# A minibinder on a probable nicotinate-nucleotide adenylyltransferase

The binder covers a target surface where a partly hydrophobic helix meets loops carrying aromatic residues and prolines, with charged side chains around the edge. The target is a probable nicotinate-nucleotide adenylyltransferase from Verrucomicrobiota, and the 63-residue binder approaches it with two helices and a trailing loop. All structures and binding effects here are computed, not measured.

Target sequence: MGKKIGILGSSFDPIHLKHLIIAQDALEQLQLDKILFIPVAKSPLKPHSPNVSDEDRLRMVKMAIEGMDSFELLDWEIKKGGISYTIDTVKHLQKTYPADKFFWIIGEDQLEQLPQWKNIDELKRLIDFIVVKRPGHSIQFPTSGLHFISSHQFDISSTEIRQRLRDKKTAYPFLPEKVHQYINQNHLYGR

Starting binder: MIKEENLKKFLDDFSEIFDLYTKVNGIKGGEDATPEEKERYKKAKKELFAAFLEPPKYRLYED

Structure prediction before any mutation:
Amino acid sequence: MGKKIGILGSSFDPIHLKHLIIAQDALEQLQLDKILFIPVAKSPLKPHSPNVSDEDRLRMVKMAIEGMDSFELLDWEIKKGGISYTIDTVKHLQKTYPADKFFWIIGEDQLEQLPQWKNIDELKRLIDFIVVKRPGHSIQFPTSGLHFISSHQFDISSTEIRQRLRDKKTAYPFLPEKVHQYINQNHLYGR
Amino acid sequence: MIKEENLKKFLDDFSEIFDLYTKVNGIKGGEDATPEEKERYKKAKKELFAAFLEPPKYRLYED
């Protein structure tokens, strides 16, 4: 029997508590079987490369999800390299797991940008999207292929975390403890 | 003035996020935890709660 797999694609630079909250909310509200964390190699919509190595980002995600049975890491985009287009990842996943159904997690701002995604018409036929609502927005009726969820309000970003680390401030509790330790031990983000 | 609705949402969100946080970090609480584990649990709860209160994390007051 095929599984229902949610996908959280991000730079994870670094992975933080908000990523884990969103993943858990999607898992519970849509009764998914697993969440795949897929670090990007290079985002088509971001102007900057990640601030640390691909290997460091992979290790930090692995540490963050280690104790979470329903969370898994997939390094396919990093191993493939180049620009990470969602359509390419989805075609790979469908070839590898033809019985499973995939749900791509995005924010409301990304929903507004969907018409600009590479091969979006084909992509919409292959997967559904999970849209994380902004606080205070009205719940809308589901449209075919779109599933709206509410996420717990906890307002942190990788940019804020990187700034705290450069300033020699703790990022605890915004990061999993093992991730914070890894950053310190390897002097990432100017530590 | 704290709105009752905002306080309830804050407390519900905090409880669920703290449960996730303890699972992620392997922090044990409850009757079976050792005194060291209970102290770690209390410290983590206090620190996460403080982070939740820092602006602009939650809007407990009317704009």
């Amino acid at each position: 029997m095929g599984k229902k797999i949610g996908i959280l694609g991000s730079s994870f630079d670094p992975i933080h508590l908000k990523h884990l909250i969103i993943a858990q909310d999607a898992l519970e509200q849509l009764q998914l079987d697993k969440i795949l964390f897929i670090p990007v190699a290079k985002s088509p919509l971001k102007p900057h490369s990640p601030n640390v190595s691909d290997e460091d980002r992979l290790r930090m995600v692995k540490m963050a999800i280690e104790g979470m049975d329903s969370f898994e890491l997939l390094d396919w985009e990093i191993k493939k390299g180049g620009i990470s287009y969602t359509i390419d990842t989805v075609k790979h996943l469908q070839k590898t797991y033809p019985a499973d159904k995939f749900f791509w997690i995005i924010g409301e701002d990304q929903l507004e940008q969907l018409p600009q995604w590479k091969n979006i018409d084909e992509l919409k036929r292959l997967i559904d999207f999970i849209v994380v609502k902004r606080p205070g927005h009205s719940i809308q009726f589901p449209t075919s292929g779109l599933h709206f969820i509410s996420s717990h309000q906890f307002d942190i970003s990788s940019t804020e975390i990187r700034q705290r680390l450069r300033d020699k401030k703790t990022a605890y509790p915004f990061l999993p403890e093992k991730v914070h330790q890894y950053i310190n031990q390897n002097h990432l983000y100017g530590r | 003035m704290i709105k009752e609705e905002n306080l309830k949402k804050f407390l519900d969100d905090f409880s669920e996020i703290f449960d996730l946080y303890t699972k992620v970090n392997g922090i044990k609480g409850g009757e079976d935890a050792t005194p060291e584990e209970k102290e770690r649990y209390k410290k983590a709860k206090k620190e996460l709660f403080a982070a939740f209160l820092e602006p602009p994390k939650y809007r407990l007051y009317e704009d």

Each variant is built on, and compared with, the working design, meaning the best one so far. Substitutions are always in the binder.

## The contact face of the helices

Arginine in place of Leu20, with glutamate in place of Ala51, is expected to weaken binding greatly. The binder's Leu20, on its first helix, rests against target Leu20, Ile21 and Gln24, while Ala51, on its second, meets target Pro173 and Phe174. The variant has no reliable docked structure. Charges probably suit these largely nonpolar sites poorly, though either substitution could be responsible.

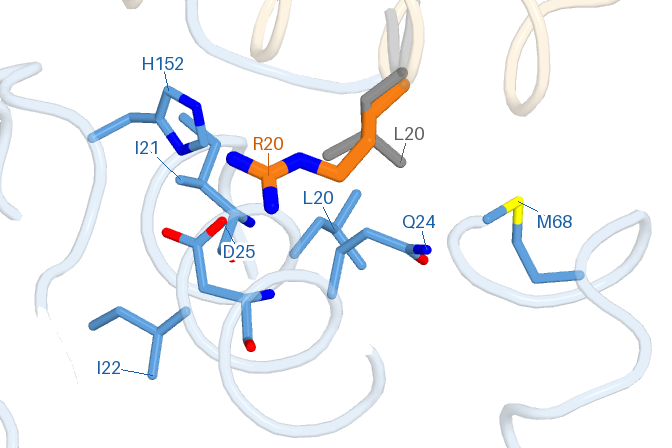
Arginine in place of Leu20, overlaid on the earlier pose near target Leu20, Ile21 and Gln24, with the old side chain gray, the new one orange and target residues blue. Dashes in these pictures mark polar contacts in a single prediction; some don't hold up in repeat predictions, and the text doesn't count them.

With threonine in place of Ile17 and phenylalanine in place of Tyr58, the binding outlook is likely neutral. On the first helix, threonine keeps target Ile21 and trades His152 for Leu17. In the loop, phenylalanine still touches target Gln153 but lacks the hydroxyl to hydrogen-bond with its backbone. Neither is carried forward.

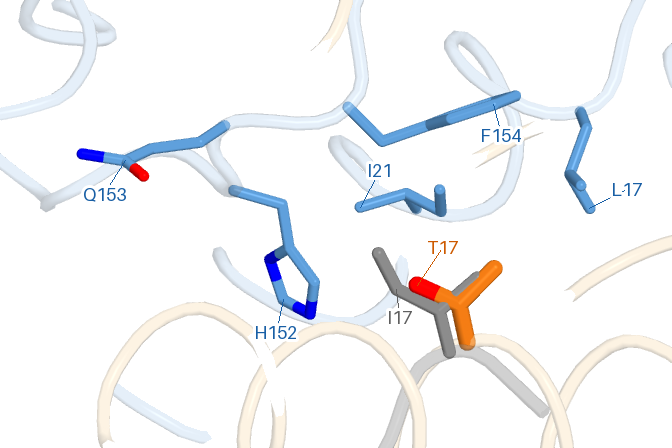
Threonine in place of Ile17, beside target Leu17, Ile21 and His152.

Should the binder carry histidine in place of Tyr21 and isoleucine in place of Glu47, its predicted affinity falls sharply. Tyr21 lies against target Leu17, Tyr172 and Pro173, and Glu47 hydrogen-bonds to that same Tyr172. No placement of the variant is convincing. Histidine offers less nonpolar surface and isoleucine's side chain cannot hydrogen-bond, so both are plausible causes.

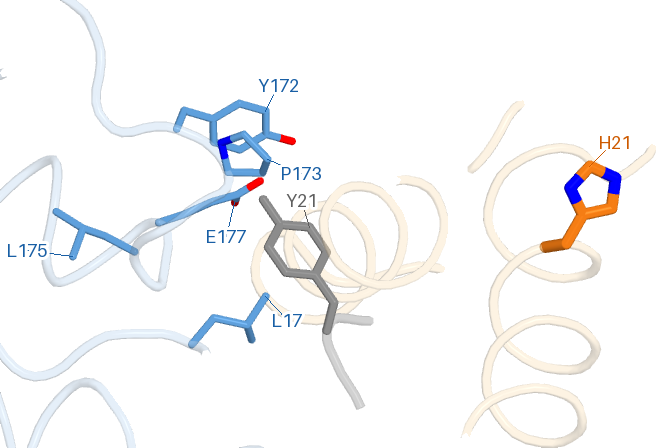
Histidine in place of Tyr21, overlaid on the earlier pose near target Leu17, Tyr172 and Pro173.

## Around the target's His152

The variant with phenylalanine in place of Glu16 gains a great deal of predicted affinity. Glutamate hydrogen-bonds to target His152, whereas the ring keeps contact with that histidine and extends to Gln24 and Asp25 on the target helix. Covering more surface, and removing a negative charge near Asp25, probably outweighs the lost bond. Binder Ile17 also picks up target Leu17, and binder Leu48 picks up Phe154. This becomes the working design.

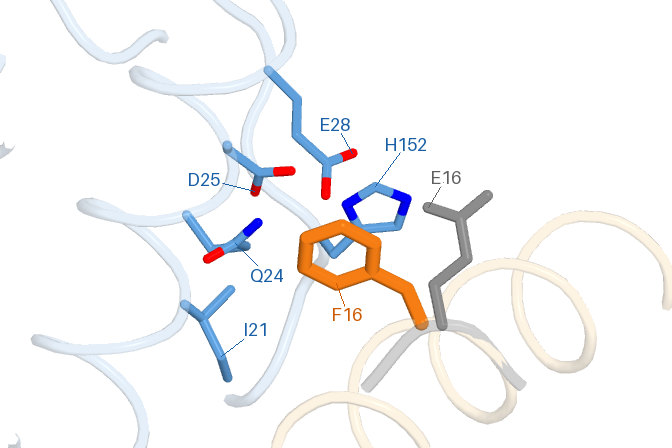
Phenylalanine in place of Glu16, among target Gln24, Asp25 and His152.

Once proline is in place of Asp13 and histidine in place of Leu20, the modelled interaction is badly undermined. Asp13 touches target His152 and hydrogen-bonds to the backbone of Gln153, but the variant's position on the target is too uncertain to assign contacts. Proline may distort the first helix, and histidine may be too polar for leucine's site.

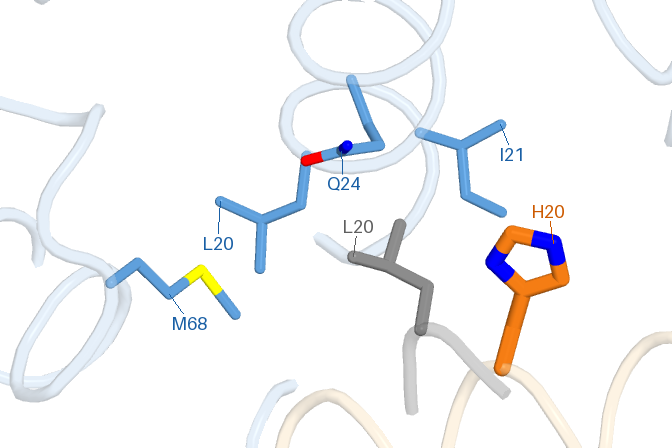
Histidine in place of Leu20, near target Leu20, Ile21 and Gln24.

## The loop and the polar edge

Introducing methionine in place of Lys57 leaves predicted affinity about the same. The loop lysine forms a salt bridge with target Glu160, hydrogen-bonds to the Asp155 backbone and leans on Phe174. Methionine loses the salt bridge but lies against Phe154, Ile156 and Phe174, with a main-chain hydrogen bond to Asp155. Nonpolar contact seems to compensate for charge pairing. Lysine stays.

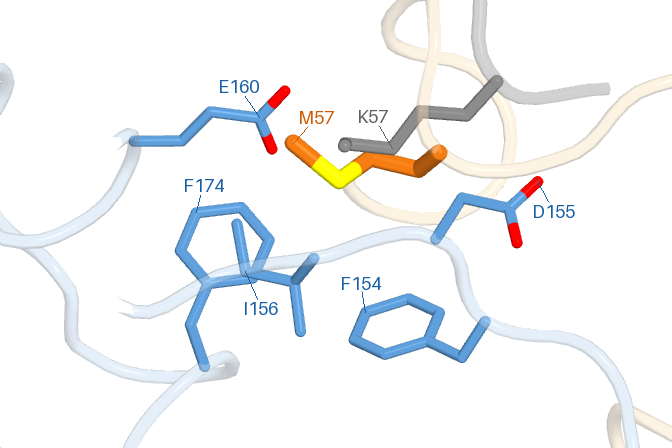
Methionine in place of Lys57, near target Phe154, Ile156, Glu160 and Phe174.

Tyrosine in place of Arg40, with histidine in place of Tyr58, is expected to leave binding much as it is. On the second helix, arginine's salt bridge to target Glu177 becomes a hydrogen bond from tyrosine. Tyr58 only grazes target Gln153 in the working design, so histidine's lack of lasting contact probably costs little. The pair is set aside.

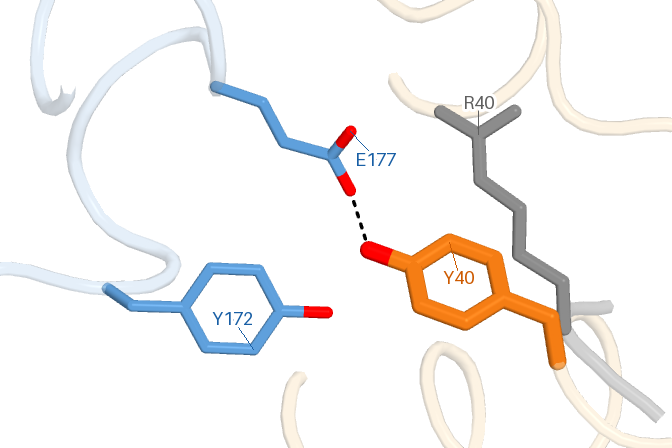
Tyrosine in place of Arg40, beside target Tyr172 and Glu177.

## Side chains along the two helices

For valine in place of Leu20 and lysine in place of Glu47, the binding outlook is likely negative. The shorter valine keeps target Leu20 and Gln24 but no longer reaches Ile21. Lysine lies along target Tyr172 and Pro173 without glutamate's hydrogen bond. Either loss could account for the decline.

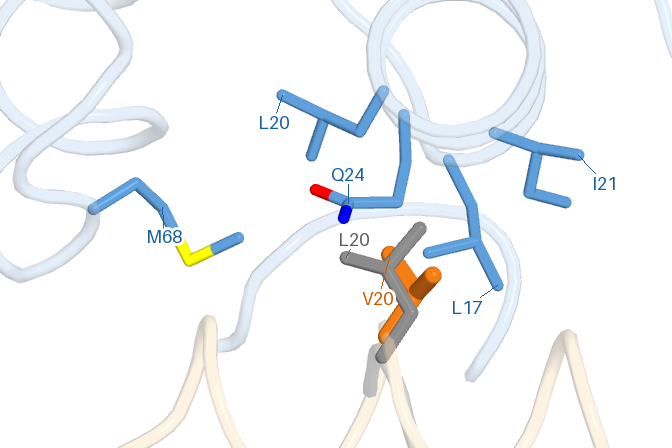
Valine in place of Leu20, near target Leu20, Ile21 and Gln24.

Should the binder carry tryptophan in place of Leu48, its computed affinity drops steeply. Leucine sits against target Phe154 and Pro173, while tryptophan meets Phe154 and Leu17. Binder Tyr21 also loses Pro173, Ala51 loses Phe174, and Glu54 loses its salt bridge to target Arg164. These scattered losses suggest that the bulky ring pushes its neighbours away from the target.

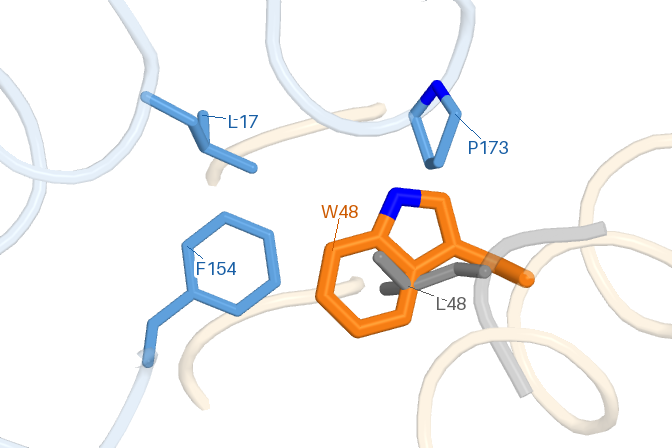
Tryptophan in place of Leu48, among target Leu17, Phe154 and Pro173.

The variant with leucine in place of Phe16 and glutamate in place of Lys23 suffers a large loss of predicted affinity. No dependable complex emerges. Leucine may not reproduce the flat ring's coverage of target Gln24, Asp25 and His152. Lys23 only brushes target Met68, but reversing its charge could still matter.

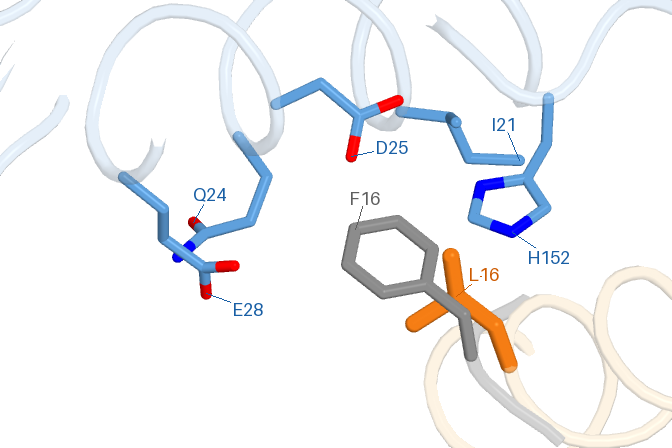
Leucine in place of Phe16, near target Gln24, Asp25 and His152.

Once isoleucine is in place of Leu20, the modelled interaction is weakened. Both side chains touch target Leu20, Ile21 and Gln24, so these contacts do not explain the result. Nearby, binder Val24 shifts from target Met68 to Ala64. Branching close to the backbone, which isoleucine shares with valine, may fit this helical site less well.

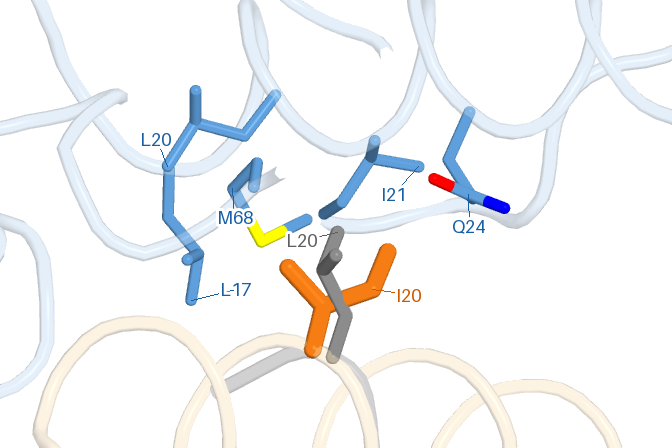
Isoleucine in place of Leu20, near target Leu20, Ile21, Gln24 and Met68.

Introducing glutamate in place of Asp13 and arginine in place of Glu47 lowers predicted affinity. Glutamate preserves aspartate's contacts with target His152 and Gln153, including the backbone hydrogen bond. Arginine, like lysine earlier, touches target Tyr172 and Pro173 without hydrogen-bonding to the tyrosine. That makes position 47 the likelier cause, though it is not tested alone.

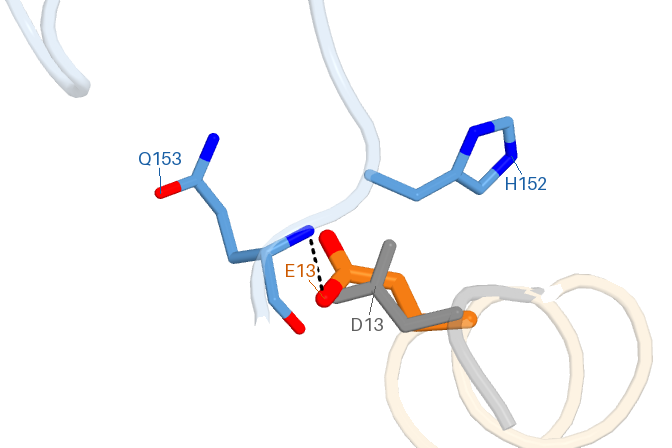
Glutamate in place of Asp13, beside target His152 and Gln153.

Glutamine in place of Phe16, with leucine in place of Ala44, is expected to weaken binding severely. The variant cannot be placed with any certainty. Glutamine gives up the aromatic surface, and leucine adds bulk where alanine just reaches target Tyr172. The starting design docks without a ring at position 16, so crowding at position 44 may contribute.

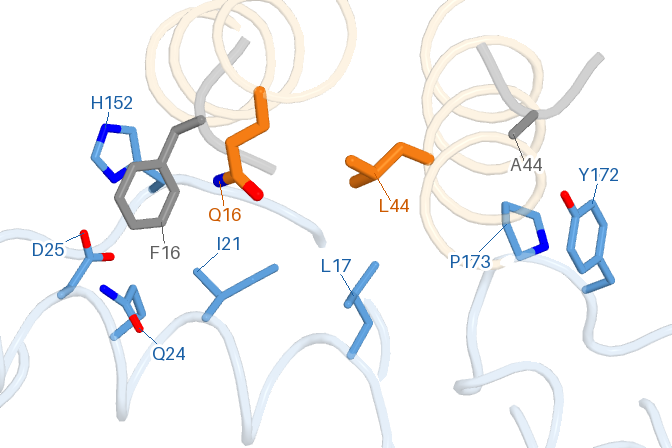
Glutamine in place of Phe16 and leucine in place of Ala44, overlaid on the earlier pose near target Gln24, His152 and Tyr172.

With isoleucine in place of Val24, the binding outlook is likely neutral. Both residues nestle against target Leu20, Met68 and Pro176. This hydrophobic patch seems to accommodate the extra carbon without rewarding it, and valine stays.

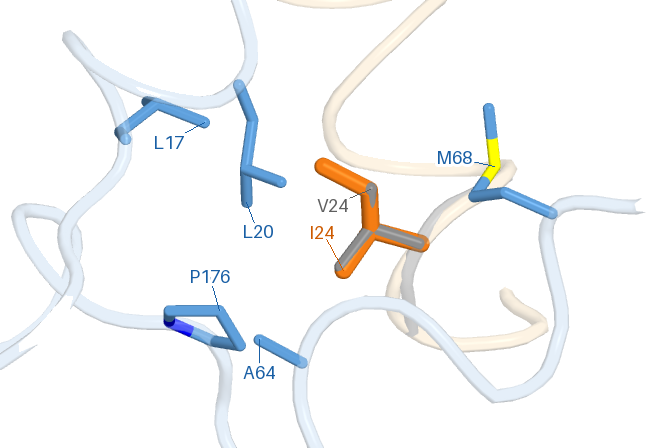
Isoleucine in place of Val24, among target Leu20, Met68 and Pro176.

## Near the target's Tyr172 and Phe154

Should the binder carry aspartate in place of Glu47 and serine in place of Pro56, its predicted affinity rises. Aspartate keeps the hydrogen bond to target Tyr172 with a shorter, less flexible side chain. Serine lightly touches target Asp155, where proline has no lasting contact. Neighbouring Lys57 gains target Phe154 and a main-chain hydrogen bond with Asp155, despite approaching the like-charged Arg164. The loop may settle better without proline, but the credit cannot be divided. Both substitutions enter the working design.

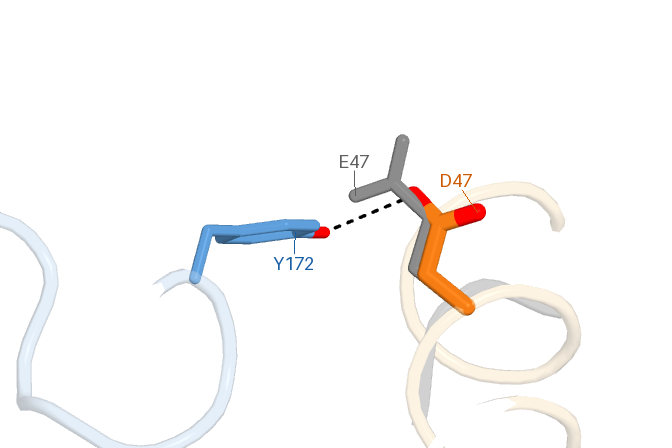
Aspartate in place of Glu47, beside target Tyr172.

The variant with isoleucine in place of Val24 and tyrosine in place of Phe52 roughly keeps its predicted affinity. Isoleucine retains target Leu20 and Pro176 but not Met68, and tyrosine meets target Phe154 as phenylalanine does. Binder Tyr58 gains hydrogen bonds to target Gln153 and Asp155, perhaps offset by the lost salt bridge between binder Glu54 and target Arg164. Neither substitution is kept.

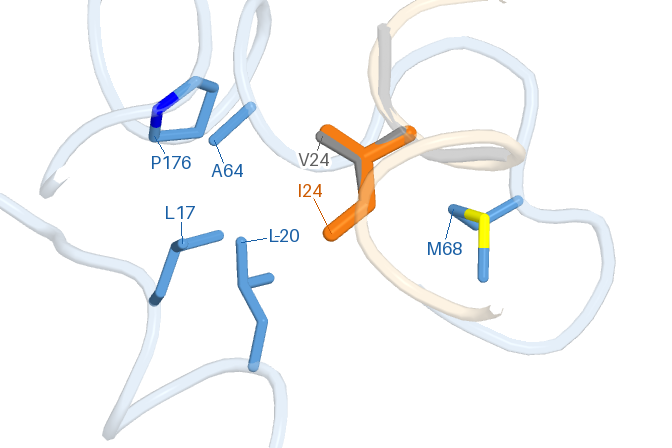
Isoleucine in place of Val24, near target Leu20, Met68 and Pro176.

## What the target wants from a binder

The best design overall carries Phe16, Asp47 and Ser56. It is predicted to bind far better than the starting binder, with a confidently modelled interface.

Final binder: MIKEENLKKFLDDFSFIFDLYTKVNGIKGGEDATPEEKERYKKAKKDLFAAFLEPSKYRLYED

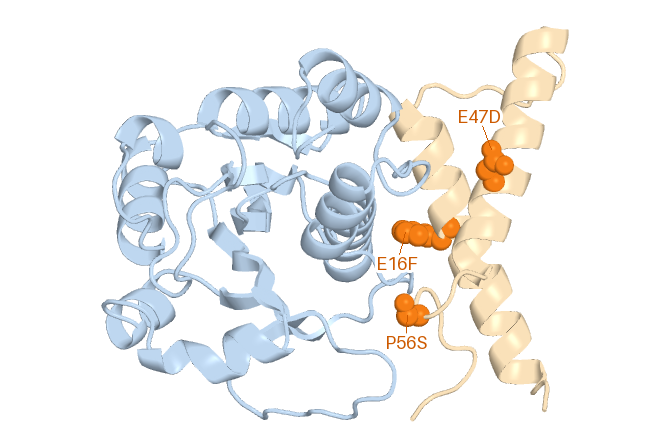
The whole final complex, with the target pale blue, the binder pale orange and side chains that differ from the start as orange spheres.

On the binder's first helix, the predictions favor phenylalanine at 16, spanning target Gln24, Asp25 and His152, and leucine at 20, where even isoleucine does worse. Tyr21 covers target Leu17 and Pro173, and position 24 takes valine or isoleucine.

On the second helix, they favor leucine at 48, with Ala51 and an aromatic residue at 52 completing the cover over target Phe154, Pro173 and Phe174. Position 47 appears to need a carboxylate that hydrogen-bonds to target Tyr172. The best design pairs aspartate there with serine at 56, while positions 40, 57 and 58 look more permissive.

The clearest things to avoid are tryptophan at 48 and isoleucine at 20. On the weaker evidence of paired substitutions, the predictions also discourage polar residues at 20, positive charge at 47, proline at 13 and giving up the ring at 16.